# A nanobody against a head decoration protein

A methionine lies exposed among the hydrophobic strand residues of the target, a head decoration protein from Pseudomonadota, and the starting nanobody (VHH) closes around it. All structures and binding effects here are computed estimates, untested by experiment.

Target: MTLNVSTIGDNPQQPGISAETYVPDQLIAGNLKLVTDSVTITGGAFKRGTVMGVITASGKYTQALSASTDGSQTPAAILADDSDASAGDVTGGVYLMAEVNGNALILGTGITLPAANKALRPLGIFIKNSVSAADPT

Starting binder: EVQLVESGGGLVQPGGSLTLSCAASGSISGLLIMAWYRQAPGKKRELVAGISSEGSTLYMDSVKGRFTISRDNAKNSVYLQMNSLRAEDTAVYYCAAREPKKPYYGYWGQGTLVTVSS

Predicted structure:
Amino acid sequence: MTLNVSTIGDNPQQPGISAETYVPDQLIAGNLKLVTDSVTITGGAFKRGTVMGVITASGKYTQALSASTDGSQTPAAILADDSDASAGDVTGGVYLMAEVNGNALILGTGITLPAANKALRPLGIFIKNSVSAADPT
Amino acid sequence: EVQLVESGGGLVQPGGSLTLSCAASGSISGLLIMAWYRQAPGKKRELVAGISSEGSTLYMDSVKGRFTISRDNAKNSVYLQMNSLRAEDTAVYYCAAREPKKPYYGYWGQGTLVTVSS
Repeated sequence: MTLNVSTIGDNPQQPGISAETYVPDQLIAGNLKLVTDSVTITGGAFKRGTVMGVITASGKYTQALSASTDGSQTPAAILADDSDASAGDVTGGVYLMAEVNGNALILGTGITLPAANKALRPLGIFIKNSVSAADPT
Repeated sequence: EVQLVESGGGLVQPGGSLTLSCAASGSISGLLIMAWYRQAPGKKRELVAGISSEGSTLYMDSVKGRFTISRDNAKNSVYLQMNSLRAEDTAVYYCAAREPKKPYYGYWGQGTLVTVSS
């Protein structure tokens, strides 16, 4: 068989995605269970670990930015998976309770880690720094 | 509209056990999270434990291994089994629930007092 493009691109039965063995990301701190659920995500393309807020009028989730005035400036959840709502709203998973590594969070413009912690801790999202020897809990 | 009513609080000696119950006036299967909060005198209310509609659980560090949250959708009830109780666990315990579209717990019970005292 000579090489051709269709052999490479048209093999739907290709096994052996070794990506099942991920390099672990550092978003989740420790081995504790997580509380997740699905929400409507709007207003952009966001990566796992993005600190999300809720637009008061619609109840939809978008990245928390300090300059926002629609209610989403207040952190309310952590995005669990990459979600692209740039061309329209999508359903996406968020962590509503979790212990997360603060170094792995994606903070929107103007959102500091202390401010995110203040907003998220009462909701059951605890920001930890598992690589710090002086990590206060 | 869902109304939450706690029960099972009381006076217990250190090291003792209590089971708190939270009865809902309607189905809890459509709620996102059920949680137990507590508030000691002069302190801020704090999350103790939460359980998702799918049964995923989370506990604050100080209660891990001692408290167990569970959910029985057929009985529209949420429970908190509290073992190895300490004086620091003395508080009013509140059942709370969060809807999917809200950034907060919108349903709260009136609370049940737990006193851990020798």

Numbering runs sequentially along each chain, with no antibody scheme. Substitutions are always in the binder, and each mutant is compared with the template, the best design so far.

## CDR3 and the edge of CDR2

The first mutant is Ser56Gly/Lys101His/Pro103Gly. In CDR2, Ser56 rests on target Val35; in CDR3, Lys101 grazes target Val54 and Gly59, and Pro103 leans on that valine. The combination seems favorable to predicted binding and becomes the template. The new contacts are light: Gly56 approaches target Leu32 and Lys33, His101 adds target Tyr61, and Gly103 skims target Val54, Ala76 and Leu123. The glycines may let the loops settle, though no single substitution can be credited from this mutant.

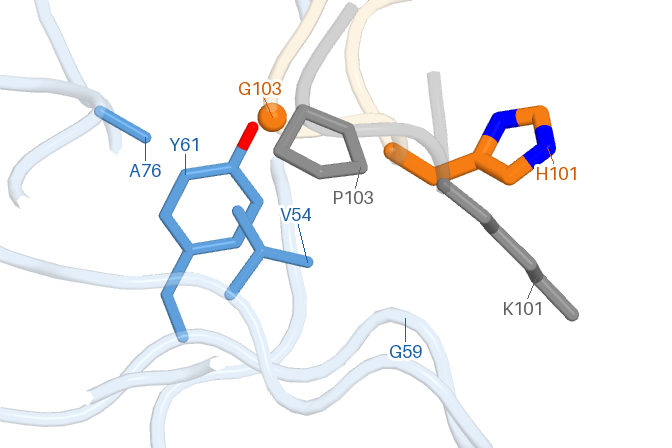
Pro103Gly and Lys101His beside target Val54, Gly59, Tyr61 and Ala76, with old side chains gray, new ones orange and target residues blue. Dashes in these pictures mark polar contacts in a single prediction; the text follows the consensus of the predictions, so the two can differ.

Arg98Tyr replaces a CDR3 arginine that hydrogen-bonds to the backbone of target Ala76 and lies against target Leu96. If it were made, binding would probably be severely compromised. No reliable pose emerges, perhaps because a rigid ring cannot reproduce arginine's flexible reach to the backbone.

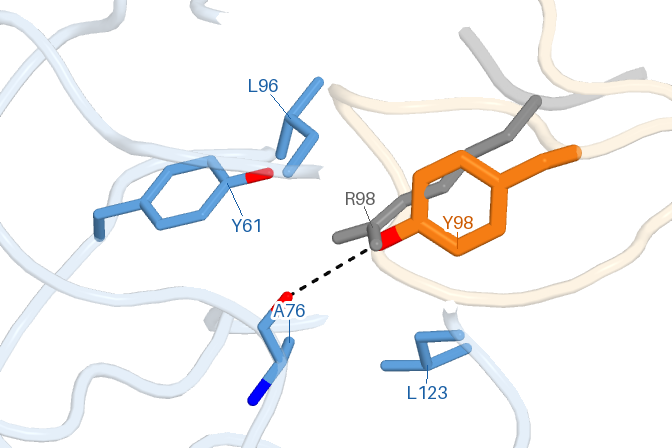
Arg98Tyr with target Tyr61, Ala76, Leu96 and Leu123.

His101Arg/Gly103Pro/Tyr105Phe alters the light CDR3 contacts around target Val54, along with a tyrosine resting on target Leu123. This mutant's predicted binding falls far below the template's. Arg101 brushes target Asp37, Val54 and Tyr61, while Pro103 and Phe105 make only glancing contact. Binder Arg98 gains a hydrogen bond to the backbone of target Leu96, but the backbone of binder Pro100 loses its bond to target Tyr61, suggesting a less well seated loop.

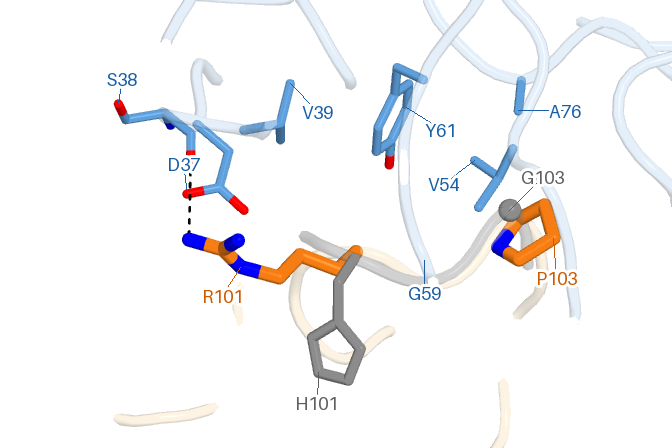
His101Arg and Gly103Pro near target Asp37, Val54, Tyr61 and Ala76.

Arg98Gln puts a neutral amide in place of the arginine that reaches target Ala76 and Leu96. When it goes into the binder, predicted affinity falls sharply. The complex cannot be placed with confidence. Like tyrosine, glutamine can donate hydrogen bonds, so arginine's length or charge probably matters too.

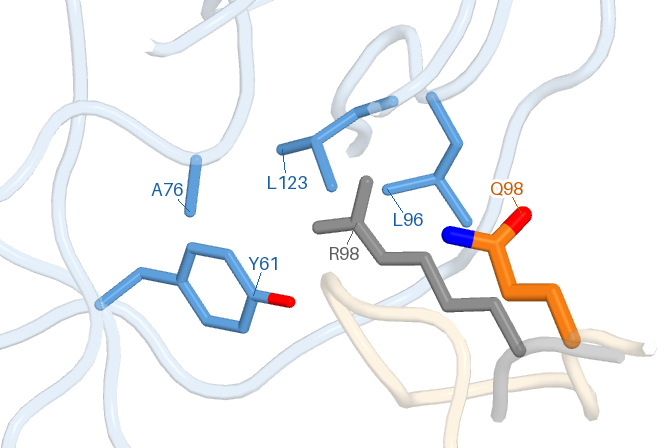
Arg98Gln with target Tyr61, Ala76, Leu96 and Leu123.

Gly103Pro alone restores the starting residue where glycine skims target Val54, Ala76 and Leu123. With this substitution, the modelled interaction is undermined. Proline again leans on target Val54, and contacts rearrange elsewhere: binder Leu32 gains target Val35 and Asp37, while binder Ile33 loses target Leu96. Glycine's small size or backbone freedom therefore likely contributes to the first mutant's gain.

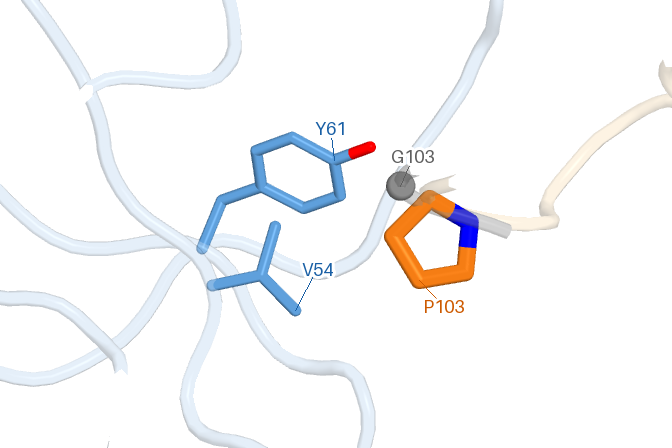
Gly103Pro near target Val54 and Tyr61, with the old binder overlaid on the new pose.

## CDR1 and CDR2 on the target's strands

Ile33Trp enlarges a CDR1 residue nestled against target Leu34, Leu96 and Met97. Placed in the template, it seems strongly unfavorable to predicted binding. No dependable pose results, plausibly because the indole is too bulky for this hydrophobic patch.

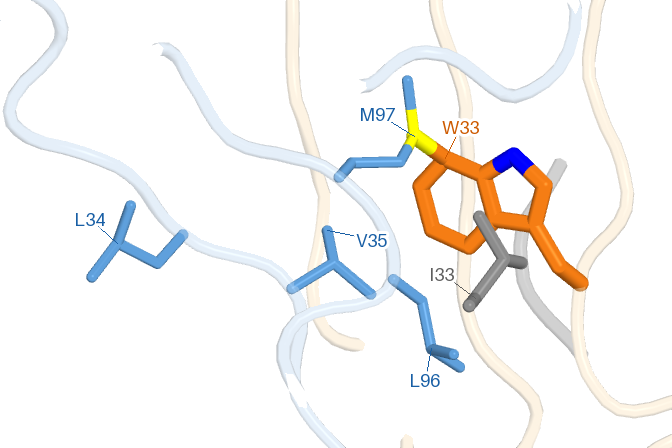
Ile33Trp against target Leu34, Val35, Leu96 and Met97.

Next is Ser52Asp/Leu58Tyr/Tyr105Phe. In CDR2, Ser52 contacts target Leu34, and Leu58 covers target Leu32, Met97, Ala98 and Phe126; in CDR3, Tyr105 meets target Leu123. Were these substitutions made, binding would probably be badly compromised. The pose is uncertain. A charge beside a leucine or a larger ring at position 58 could be responsible, but the effects cannot be separated.

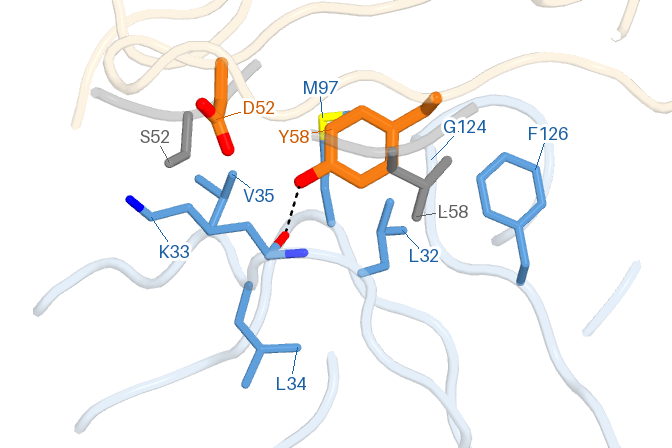
Leu58Tyr and Ser52Asp near target Leu32, Leu34, Met97 and Phe126.

Ile33Leu moves the branch point of the side chain touching target Leu34, Leu96 and Met97. The mutant's predicted binding roughly parallels the template's, and isoleucine stays. Leucine keeps target Leu96 and Met97 and trades Leu34 for Val35, so a similarly sized aliphatic residue apparently serves in this template.

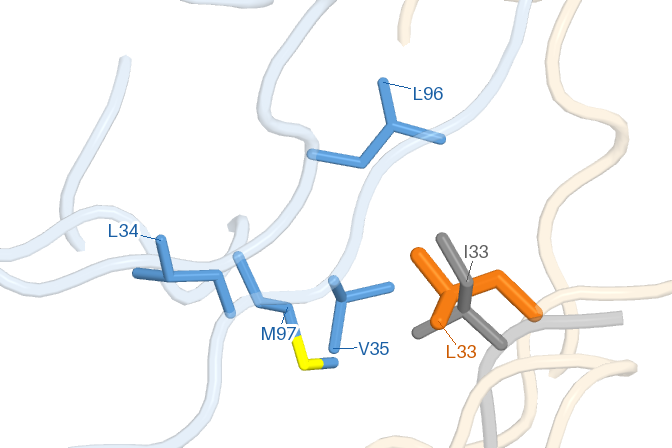
Ile33Leu against target Leu34, Val35, Leu96 and Met97.

Leu58Gly removes the side chain covering target Leu32, Met97, Ala98 and Phe126. When it enters the binder, predicted affinity rises, and this mutant becomes the template. Glycine only grazes target Val35 and Met97, but the binder repositions. Its Leu47 meets target Met97, its Leu32 meets target Asp37, and its Ser52 hydrogen-bonds to the backbone of target Thr36. Removing bulk may allow a better overall fit.

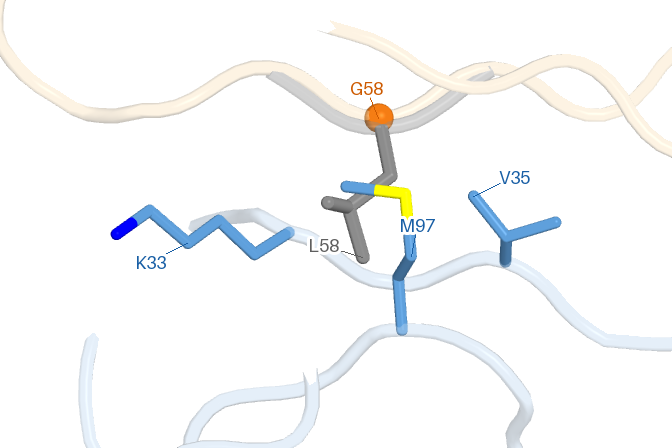
Leu58Gly near target Lys33, Val35 and Met97, with the old binder overlaid on the new pose.

Ser53Gln lengthens a CDR2 residue that hydrogen-bonds to target Asp37 through both backbone and side chain. Owing to this substitution, the computed interaction is reinforced, and Gln53 joins the template. It bonds to target Ser38, while binder Glu54 gains hydrogen bonds to target Thr36 and the Asp37 backbone. This polar network appears to outweigh the losses, which include the bond from binder Ser52.

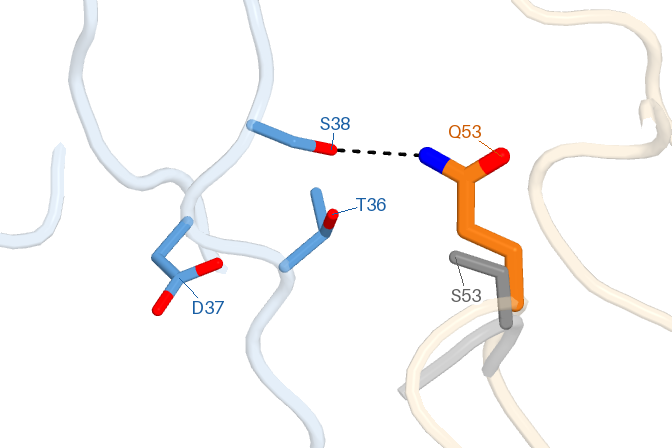
Ser53Gln beside target Thr36, Asp37 and Ser38.

## CDR3 and its neighboring loops

Gly103His adds a ring where glycine lightly meets target Val54, Ala76 and Leu123. It seems highly unfavorable to modelled binding. Histidine presses on target Val54 and the binder moves, separating its Ile33, Leu47 and Gln53 from target Leu96, Met97 and Ser38, respectively. The local contact apparently comes at the expense of the wider interface.

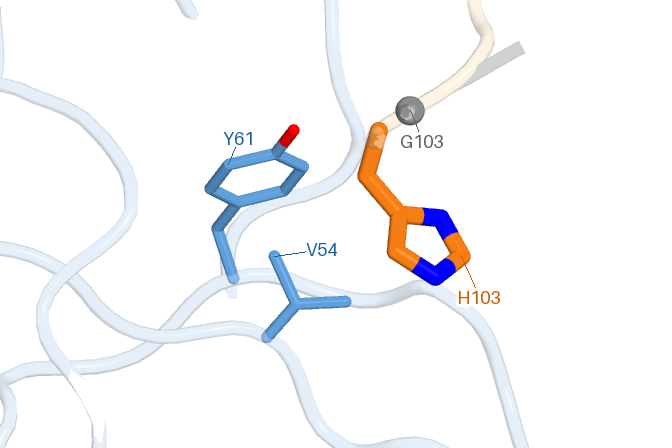
Gly103His near target Val54 and Tyr61, with the old binder overlaid on the new pose.

Tyr104Phe removes the hydroxyl from a CDR3 residue that only brushes target Leu123. If it were made, binding would probably be greatly weakened. Phenylalanine brushes the same leucine, yet binder Gln53 and Glu54 lose their respective hydrogen bonds to target Ser38 and Thr36. The local contacts do not explain this distant effect.

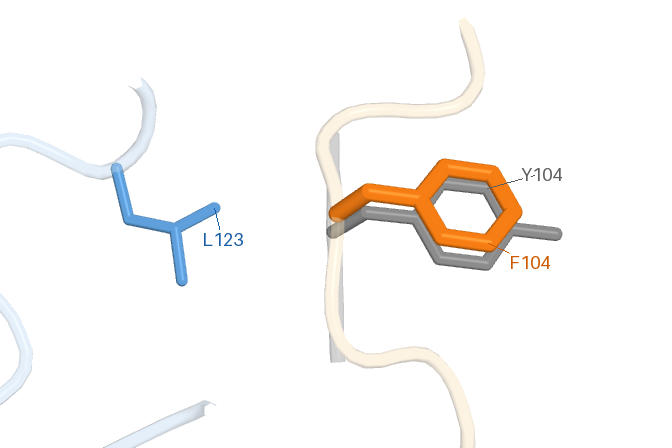
Tyr104Phe beside target Leu123.

Leu32Thr/Gly50Leu/Gly103Phe spans all three CDRs. Binder Leu32 rests on target Leu96, Gly50 grazes target Leu34 and Met97, and Gly103 skims target Val54, Ala76 and Leu123. The mutant is predicted to underperform the template by a wide margin. It has no trustworthy pose; crowding at either glycine or a lost hydrophobic contact could contribute.

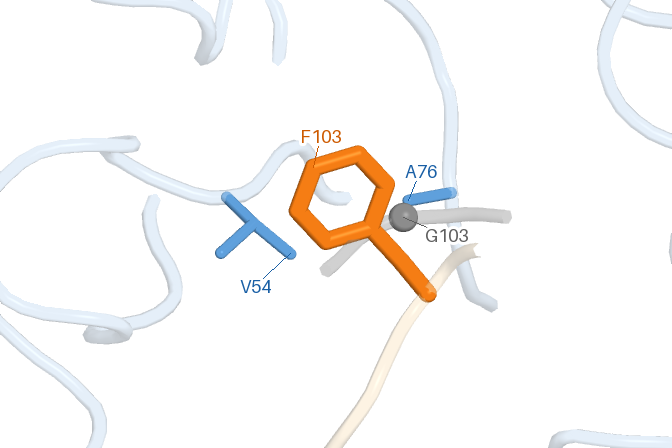
Gly103Phe near target Val54 and Ala76.

Gly103Tyr places an aromatic ring, with no other change, at the light contact with target Val54, Ala76 and Leu123. With it in the binder, expected affinity drops steeply. Tyrosine lies against target Ala76, and binder Glu54 loses its bond to the backbone of target Asp37. The loop may have too little room for the ring.

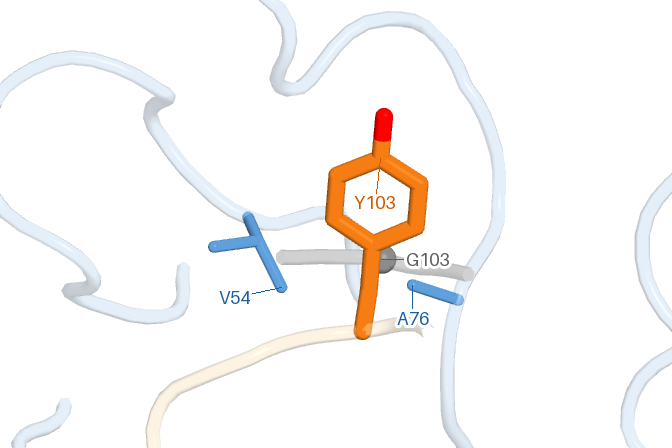
Gly103Tyr near target Val54 and Ala76.

## The polar edge and hydrophobic surfaces

In Gln53Asp/Glu54Asp/Tyr105Arg, the outgoing CDR2 pair hydrogen-bonds along target Thr36 to Ser38, and Tyr105 rests on target Leu123. With these substitutions, the predicted interaction is heavily undermined. The binder shifts: Asp53 sits near the like charge of target Asp37, Asp54 has no lasting contact, and Arg105 scarcely reaches target Leu123. Binder Met60 and Asp61 also release target Phe126 and Asn31. Repulsion, shorter reach and the lost ring may together outweigh new backbone bonds elsewhere.

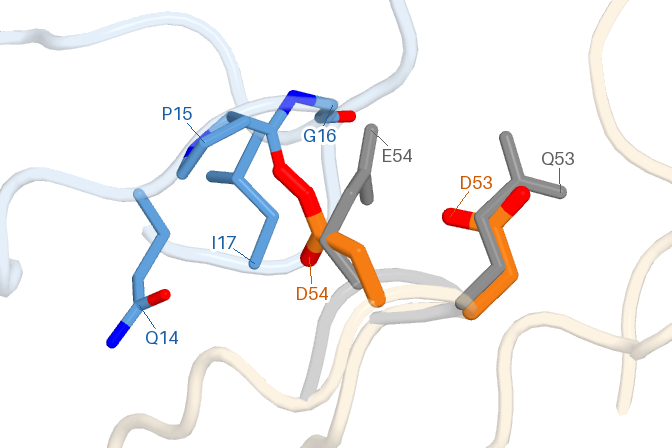
Glu54Asp and Gln53Asp with target Gln14, Pro15, Gly16 and Ile17, the old binder overlaid on the new pose.

Gly103Val brings a compact, branched side chain to where glycine skims target Val54, Ala76 and Leu123. In the template, it seems very unfavorable to predicted binding. Valine settles against target Val54 and Ala76, which does not account for the drop. The loop may need a backbone conformation that glycine adopts more easily.

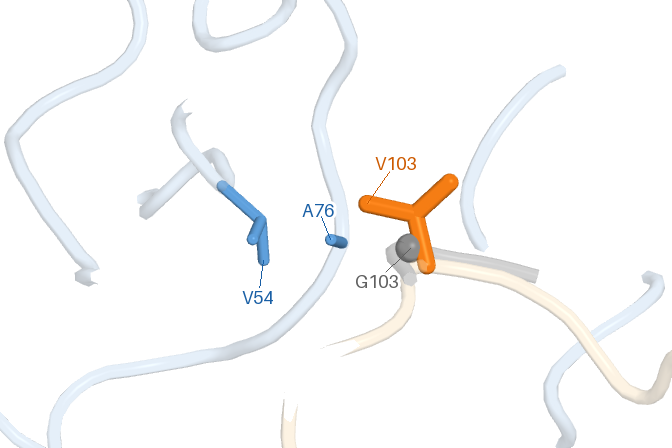
Gly103Val near target Val54 and Ala76.

Ile33Leu returns in the current template, where isoleucine contacts target Leu34, Leu96 and Met97. If it were made here, binding would probably be compromised, so isoleucine stays. Leucine keeps the same partners, but binder Glu54 loses its packing against target Thr36 and its bonds to target Ser38 and the Asp37 backbone. The swap is neutral in the earlier template, so its cost may come from disturbing the newer CDR2 network.

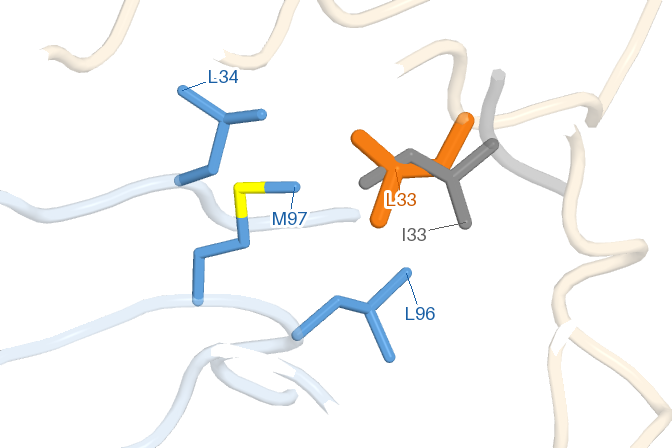
Ile33Leu against target Leu34, Leu96 and Met97.

## The whole interface

The best design carries Ser53Gln/Ser56Gly/Leu58Gly/Lys101His/Pro103Gly. Its predicted binding is far better than the starting binder's, and its interface is modelled with confidence.

Final binder: EVQLVESGGGLVQPGGSLTLSCAASGSISGLLIMAWYRQAPGKKRELVAGISQEGGTGYMDSVKGRFTISRDNAKNSVYLQMNSLRAEDTAVYYCAAREPHKGYYGYWGQGTLVTVSS

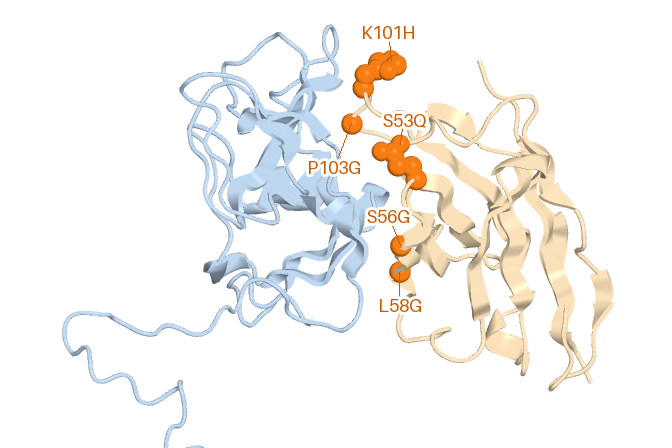
The final complex, with the target pale blue, the binder pale orange and side chains that differ from the start as orange spheres.

The predictions favor medium-sized aliphatic side chains at the center, where binder Leu32, Ile33 and Leu47 together cover target Leu32, Leu34, Leu96 and Met97. Along target Thr36 to Ser38, they favor long polar residues, Gln53 and Glu54. In the binder's framework, Tyr37 bonds to the backbone of target Pro122, Met60 rests on target Phe126, and Asp61 bonds to target Asn31, though these positions go untested.

In CDR3, the preferred design keeps Arg98 for hydrogen bonds to target Tyr61 and the Ala76 backbone, His101 against target Gly59, and Tyr105 against target Leu123. Tyr104 is also worth keeping despite its faint contact.

Glycine fares best among the residues tried at binder positions 58 and 103, even though larger ones can touch more of the target. The predictions argue against adding bulk there or at position 33, against replacing Arg98 and, more tentatively, against short acidic side chains facing target Asp37.